Engineer: The target is a gammaproteobacterial protein with an IclR-type helix-turn-helix domain. Its sequence, possibly only part of the protein, is MGKRRLAWQFLCLCHAREHDFSAEQVAQAVGMNSENARIFLALLNKAGRLERVWQGRGALSHRYRLLDASPLPLFKRKQPRKQPLVHQRIWNSVRILRMFTVAEVAATARASEITTRRYLRALERSRLLRVVNREEGRVLYRLNLDSGTEPPQVKPGGVYVPSRQQLYPYREEL

The starting design, an 82-residue minibinder, is MKTLKELFEELFEVMKKYEGESGTAKFAVKLLEGNLKRIDNGEEVDFVSAFRVSVLTFQNFPDDEEAVELSNQILKILFGQN

In silico complex, binder last:
Amino acid sequence: MGKRRLAWQFLCLCHAREHDFSAEQVAQAVGMNSENARIFLALLNKAGRLERVWQGRGALSHRYRLLDASPLPLFKRKQPRKQPLVHQRIWNSVRILRMFTVAEVAATARASEITTRRYLRALERSRLLRVVNREEGRVLYRLNLDSGTEPPQVKPGGVYVPSRQQLYPYREEL
Amino acid sequence: MKTLKELFEELFEVMKKYEGESGTAKFAVKLLEGNLKRIDNGEEVDFVSAFRVSVLTFQNFPDDEEAVELSNQILKILFGQN
């Protein structure tokens, strides 16, 4: 669940309890970076969903009240960036390429090599990919299980495949 | 129906099992202790920290069905549904 969705749930709780809040309380409640909490509250304030009930000074943060707990449009369609999340882009590339290196997937998906390597390794540890060849400094992967358009989700201990409603555990390291 | 105190006590025991291997569980334990102390002193629960314990559970222990269910019940009480 995204941090902004959790933050919104916290704000709805505050609304139900007729309690104001600060960005720091939001950050504490959901475990998000304080700067990100401030940005989120500023967006909601600009959208007319908050009332500033106390103006902050120096180190003291603004305090807000949620005016209306009705659902926000910005959570409905993942609209603003028009670009799929990085794991979706990587998975799309994997399905197209079928056999690939980290560099090839990263380039195709427009993702960093670090993020790509981490995701591909998780998929390989869960046997969704397999290693075909290892050359010095390069690993060649092949897609082993094409589970469809929804990207597998990295979870503790394995990878969850939504289309099969199944967790594929990481293989044991011998 | 379990009370908020009972729910905090049960989740505390679950988190204690993870405490030796998880800094997140140690943090959850401290938050739960704080609210249990507030309840014992007749004080209002700190709902910010109570909400945080549920978030920590969902984010870090999603496969522990007991912990997730306890956290869902805590959230129901916090929203005033009991």

Where do they meet?

Analyst: On helices near the target's N-terminus, where Leu6, Phe10, Leu13, Ala29 and Val30 form a hydrophobic patch facing the binder's third and fourth helices. Every structure and outcome here comes from computation, not from an experiment.

Engineer: Describe how a mutant with glutamine in place of Phe51 and lysine in place of Arg52 binds.

Analyst: Far more weakly than the parent sequence, in prediction, with no reliable pose. The binder's Phe51 lies across target Phe10, Leu13, Ala29 and Val30, while its Arg52 hydrogen-bonds to the backbone of target Gln28. Polar glutamine probably suits that patch poorly, but either replacement could be responsible.

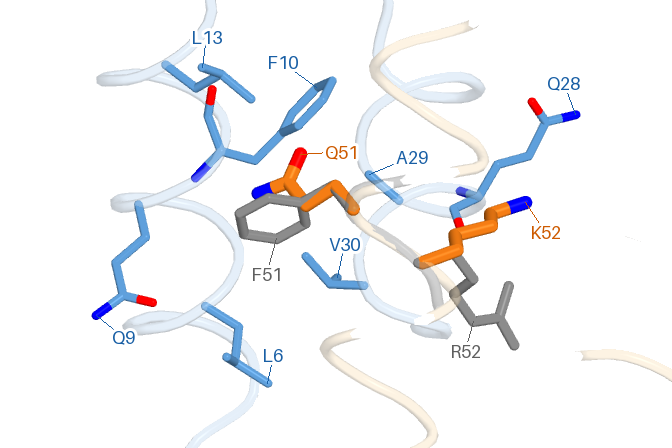
Gln51 and Lys52 overlaid on the earlier pose near target Phe10, Leu13 and Gln28, with old side chains gray, new ones orange and target residues blue. The close-ups each come from a single predicted structure, whose polar contacts are dashed; a bond that most other predictions lack is treated as absent in the text.

Engineer: Would arginine in place of Lys30, with methionine in place of Phe79, hurt binding?

Analyst: No, the prediction shows no real effect, so the parent sequence stays. Position 30, in the binder's second helix, makes no lasting contact either way. Although the pose shifts, methionine covers target Cys12 and Leu13 as phenylalanine does, suggesting a ring is unnecessary there.

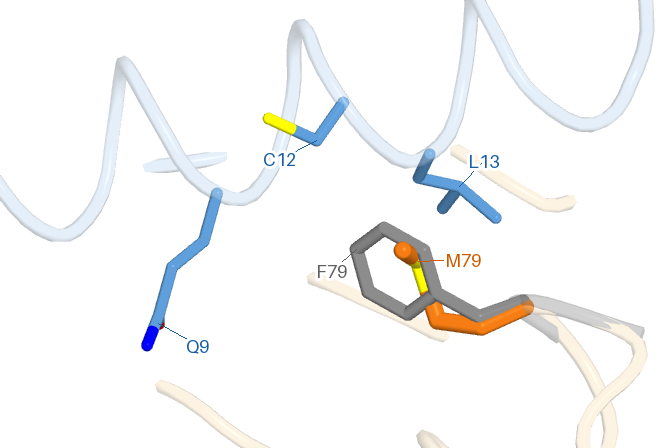
Methionine in place of Phe79 near target Cys12 and Leu13, with the old binder overlaid on the new pose.

Engineer: With isoleucine in place of Phe51 and tyrosine in place of Phe79, would the binder hold on more firmly?

Analyst: No, it is expected to hold far less firmly, and no dependable pose emerges. Branched isoleucine may cover the central patch less well than a flat ring, and tyrosine may bring an awkward hydroxyl toward target Leu13.

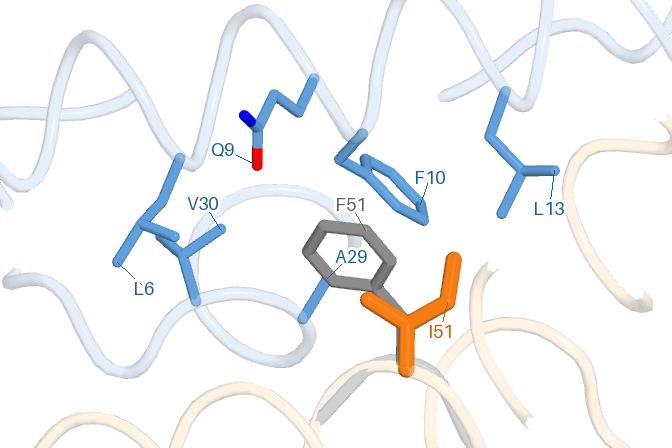
Isoleucine in place of Phe51, overlaid on the earlier pose near target Phe10, Leu13 and Val30.

Engineer: Is glutamine in place of Phe51, with lysine in place of Leu78, an upgrade?

Analyst: No, a large predicted downgrade, without a convincing pose. In the parent sequence, both positions rest against target Leu13. Making them polar plausibly removes much of its hydrophobic cover.

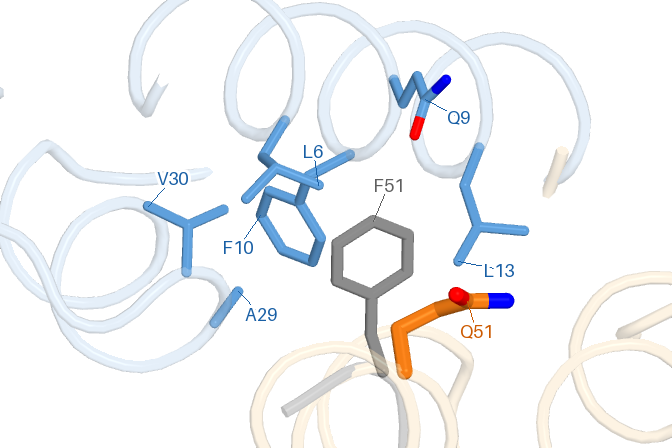
Glutamine in place of Phe51, overlaid on the earlier pose near target Phe10, Leu13 and Ala29.

Engineer: Describe the binding with alanine in place of Val48 and leucine in place of Phe79.

Analyst: It is modelled as far weaker, and the pose is uncertain. The binder's Val48 sits against target Phe10, Gln25, Gln28 and Ala29. Alanine could leave a gap there, and leucine may fit Cys12 and Leu13 less well; their effects can't be separated.

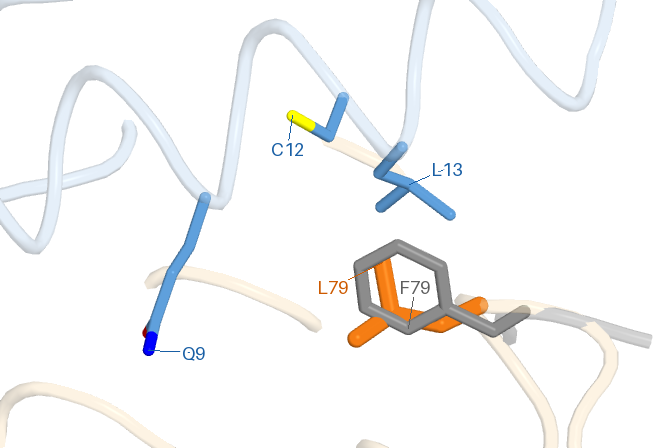
Leucine in place of Phe79, overlaid on the earlier pose near target Cys12 and Leu13.

Engineer: Would serine in place of Lys17 and tryptophan in place of Phe58 hurt?

Analyst: No, they should help, according to the prediction, and this mutant becomes the parent sequence. Binder position 17 stays clear of the target. Phe58, in the third helix, has no consistent contact, whereas the larger tryptophan reaches target Leu6 and Gln9. That may explain the gain, though the pose also shifts and the binder's Phe47 and Leu78 leave target Leu13.

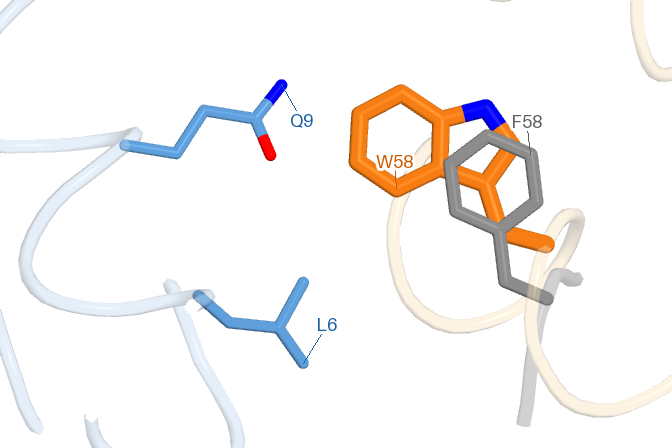
Tryptophan in place of Phe58, beside target Leu6 and Gln9.

Engineer: Would arginine in place of Phe47 and tryptophan in place of Arg52 give a firmer hold?

Analyst: No, a far looser one is predicted, with no trustworthy pose. Arginine puts charge where the binder's Phe47 meets target Phe10, and rigid tryptophan probably cannot reproduce Arg52's hydrogen bond to the target's Gln28 backbone.

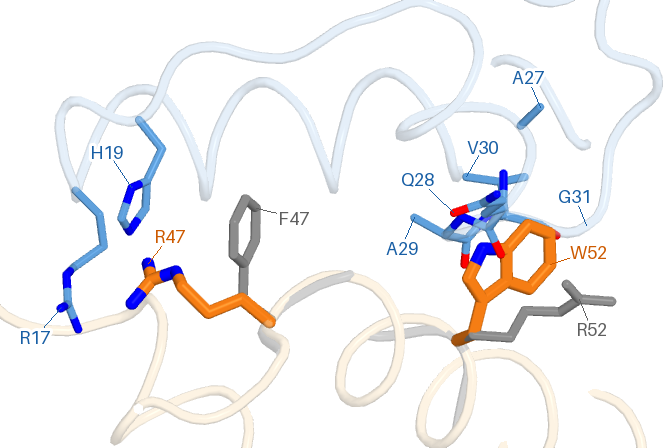
Arg47 and Trp52 overlaid on the earlier pose near target Arg17, His19 and Gln28.

Engineer: Is aspartate in place of Arg52, with lysine in place of Gln59, an upgrade?

Analyst: No, a steep computed downgrade, and the pose is unresolved. Aspartate cannot donate arginine's hydrogen bond. The binder's Gln59 only grazes target Met1, Lys3 and Leu6, and a lysine there might be repelled by Lys3.

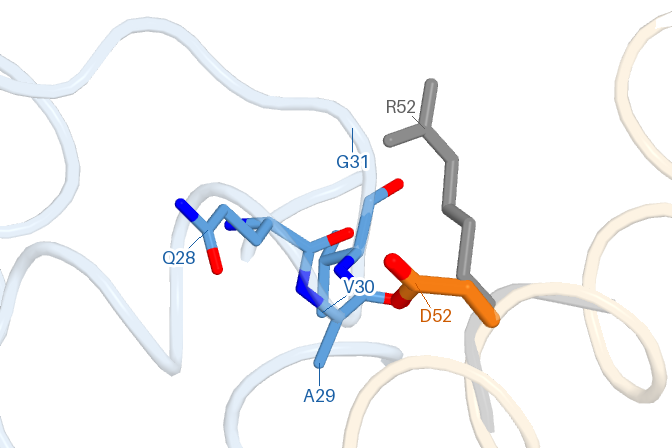
Aspartate in place of Arg52, overlaid on the earlier pose near target Gln28, Ala29 and Gly31.

Engineer: Describe how a mutant with glutamate in place of Gln59 and methionine in place of Phe79 binds.

Analyst: More tightly than the parent sequence, in prediction, so both carry forward. Glutamate turns a glancing contact into a salt bridge with target Lys3. Methionine trades target Arg17 for Cys12 and Ala16, keeping Leu13, and in the shifted pose the binder's Glu44 pairs with Arg17. Since Met79 appears in an earlier neutral mutant, the new charge pairs are a plausible but unproven cause.

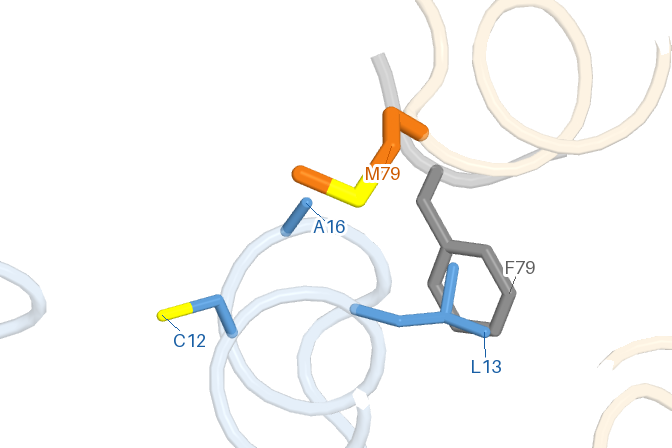
Methionine in place of Phe79 near target Cys12, Leu13 and Ala16, with the old binder overlaid on the new pose.

Engineer: Would serine in place of Tyr18 and tryptophan in place of Met79 hurt?

Analyst: Yes, they're predicted to hurt, and are dropped. Serine loses the first helix's faint contact with target Thr115 and Arg118. The pose moves, and tryptophan keeps target Cys12 and Leu13 but misses Ala16, perhaps fitting less closely than flexible methionine.

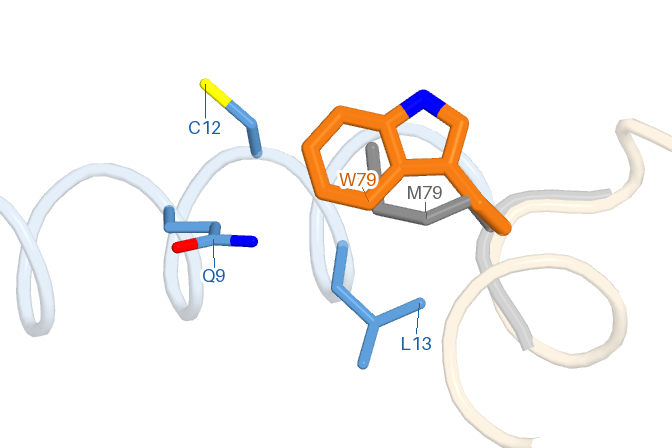
Tryptophan in place of Met79 near target Cys12 and Leu13, with the old binder overlaid on the new pose.

Engineer: Had the binder carried methionine in place of Arg52 and asparagine in place of Glu59, would it hold more firmly?

Analyst: No, far less firmly by prediction, with no credible pose. Methionine's side chain cannot hydrogen-bond to the target's Gln28 backbone, and neutral asparagine cannot form the Lys3 salt bridge, so both polar anchors presumably go together.

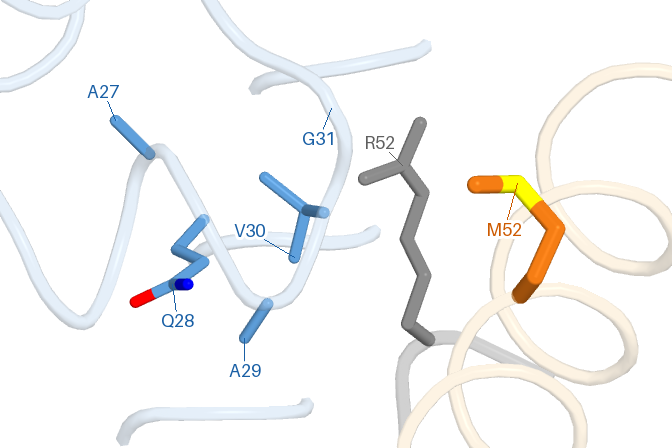
Methionine in place of Arg52, near target Gln28, Ala29 and Gly31.

Engineer: Is leucine in place of Ser54, with valine in place of Thr57, an upgrade?

Analyst: Yes, a predicted upgrade, and the new parent sequence. Neither third-helix position steadily touches the target, before or after. The binder's Leu78 regains target Leu13 but loses a backbone hydrogen bond to Arg17. Contacts offer no clear explanation; better packing within the binder is one possibility.

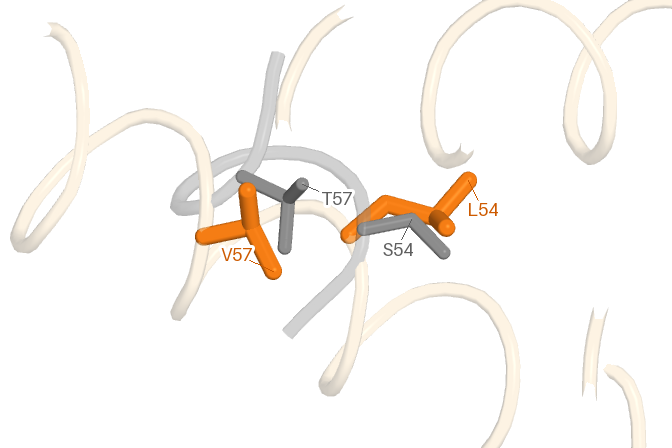
Leucine in place of Ser54 and valine in place of Thr57, with no target residue close enough to draw.

Engineer: Describe the binding with tryptophan in place of Val48 and valine in place of Met79.

Analyst: It is predicted to be far weaker. Tryptophan keeps target Phe10 but leaves Gln25, Gln28 and Ala29 for Cys14 and His19, while the short valine retains only Leu13. The binder's Phe51 also loses target Ala29, suggesting that bulk at 48 disturbs its neighbours. New hydrogen bonds from binder Asp63 to target Ser112 evidently don't compensate.

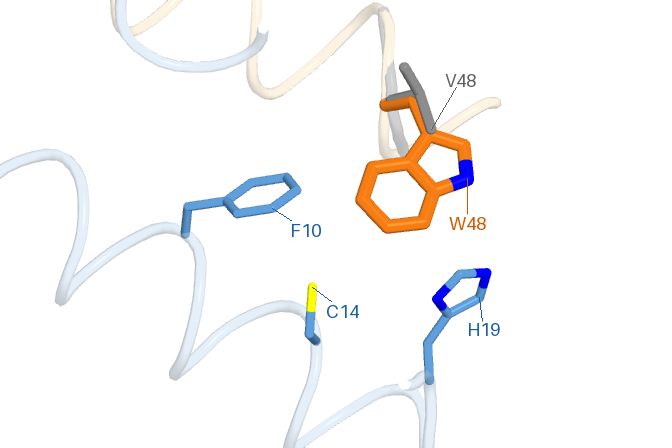
Tryptophan in place of Val48 near target Phe10, Cys14 and His19, with the old binder overlaid on the new pose.

Engineer: Would lysine in place of both Glu21 and Glu65 hurt?

Analyst: No, likely no real effect on computed binding, and the parent sequence stands. Binder position 21, in a loop, has no regular contact. Glu65, in the fourth helix, touches target Leu85 and Val86 and hydrogen-bonds to the latter's backbone. Lysine gives this up, so that outlying contact seems dispensable.

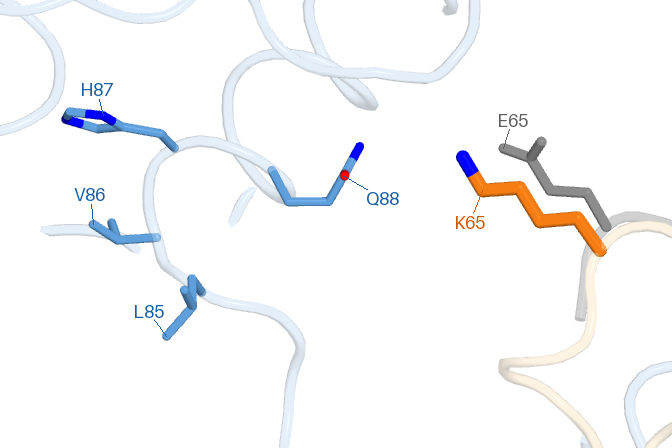
Lysine in place of Glu65, near target Leu85 and Val86.

Engineer: With leucine in place of Phe47 and of Asn82, would the binder hold more firmly?

Analyst: Yes, more firmly in the model, and both are kept. Leu47 exchanges target Phe10 and Cys14 for Leu13, while retaining Arg17 and His19, so the smaller side chain may nestle better at this edge. Position 82, the binder's tail, makes no lasting contact, though its contribution can't be excluded.

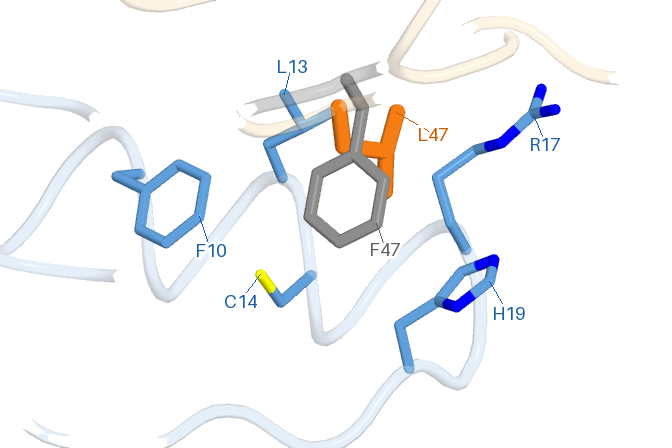
Leucine in place of Phe47, among target Phe10, Leu13, Cys14, Arg17 and His19.

Engineer: Is tyrosine in place of Leu47, with phenylalanine in place of Arg52, an upgrade?

Analyst: No, a predicted downgrade. Tyrosine keeps target Leu13 and His19 but loses Arg17. Phenylalanine lies against target Ala29, Val30 and Gly31, yet the hydrogen bonds to the Gln28 and Ala29 backbone disappear. Hydrophobic contact may be a poor substitute for them.

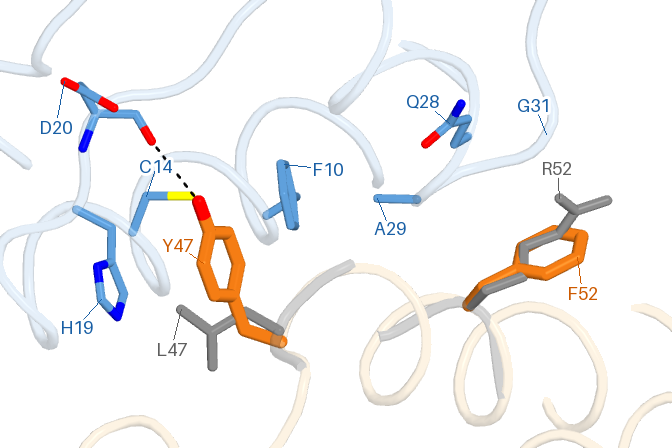
Phe52 and Tyr47 near target His19, Gln28, Ala29 and Gly31.

Engineer: Describe the binding with methionine in place of Phe51 and tyrosine in place of Glu59.

Analyst: It is modelled as weaker than the parent sequence's. In a shifted pose, methionine keeps target Gln9, Phe10 and Ala29 but misses Leu6, Leu13 and Val30. Tyrosine touches target Lys3 and Leu6 without a salt bridge. Both losses could matter.

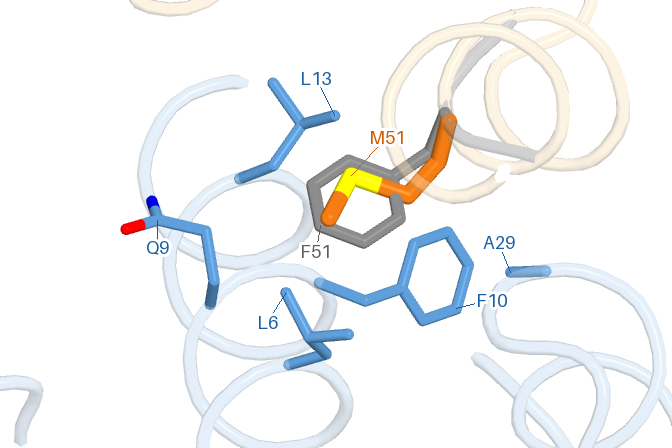
Methionine in place of Phe51 near target Gln9, Phe10 and Ala29, with the old binder overlaid on the new pose.

Engineer: Would alanine in place of both Phe51 and Leu78 hurt?

Analyst: Yes, it's predicted to hurt badly, leaving no reliable pose. Methyl groups probably cannot replace Phe51's broad cover of the patch or Leu78's contact with target Leu13.

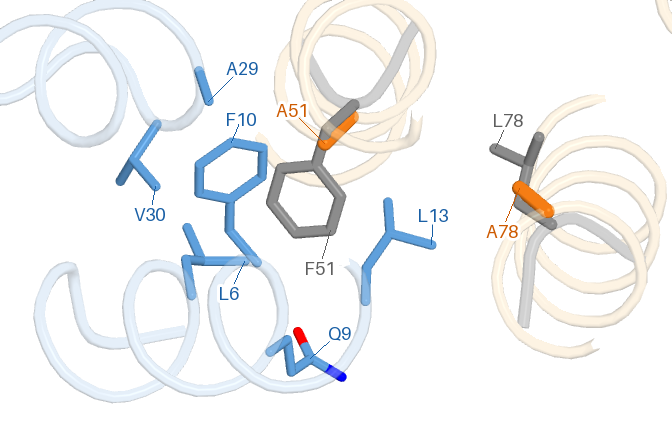
Alanine in place of Phe51 and Leu78, overlaid on the earlier pose near target Phe10, Leu13 and Val30.

Engineer: Which design comes out best?

Analyst: The one carrying Ser17, Leu47, Leu54, Val57, Trp58, Glu59, Met79 and Leu82, with a confidently modelled interface and far better predicted binding than the start. Its sequence is MKTLKELFEELFEVMKSYEGESGTAKFAVKLLEGNLKRIDNGEEVDLVSAFRVLVLVWENFPDDEEAVELSNQILKILMGQL

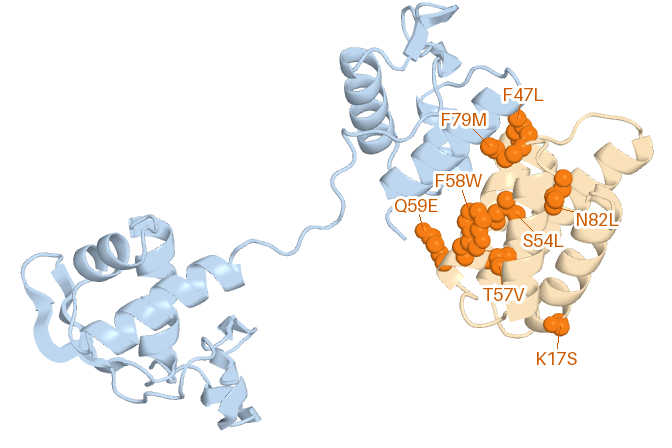
The final complex, target pale blue and binder pale orange, with side chains that differ from the start as orange spheres.

Engineer: What does this target want from a binder?

Analyst: Replacements come in pairs, so individual roles are inferred. The predictions favor hydrophobic cover centred on the binder's Phe51, with compact Val48 against target Phe10 and Ala29, Val55 and Trp58 against Leu6, and Leu47, Leu78 and flexible Met79 around Leu13. At the rim, they favor binder Arg52 bonding to the target's Gln28 backbone and an acid at 59 facing target Lys3. They argue against losing the ring at 51 or the arginine at 52, putting positive charge at 47, 59 or 78, making 48 much larger or smaller, and using tryptophan or valine at 79.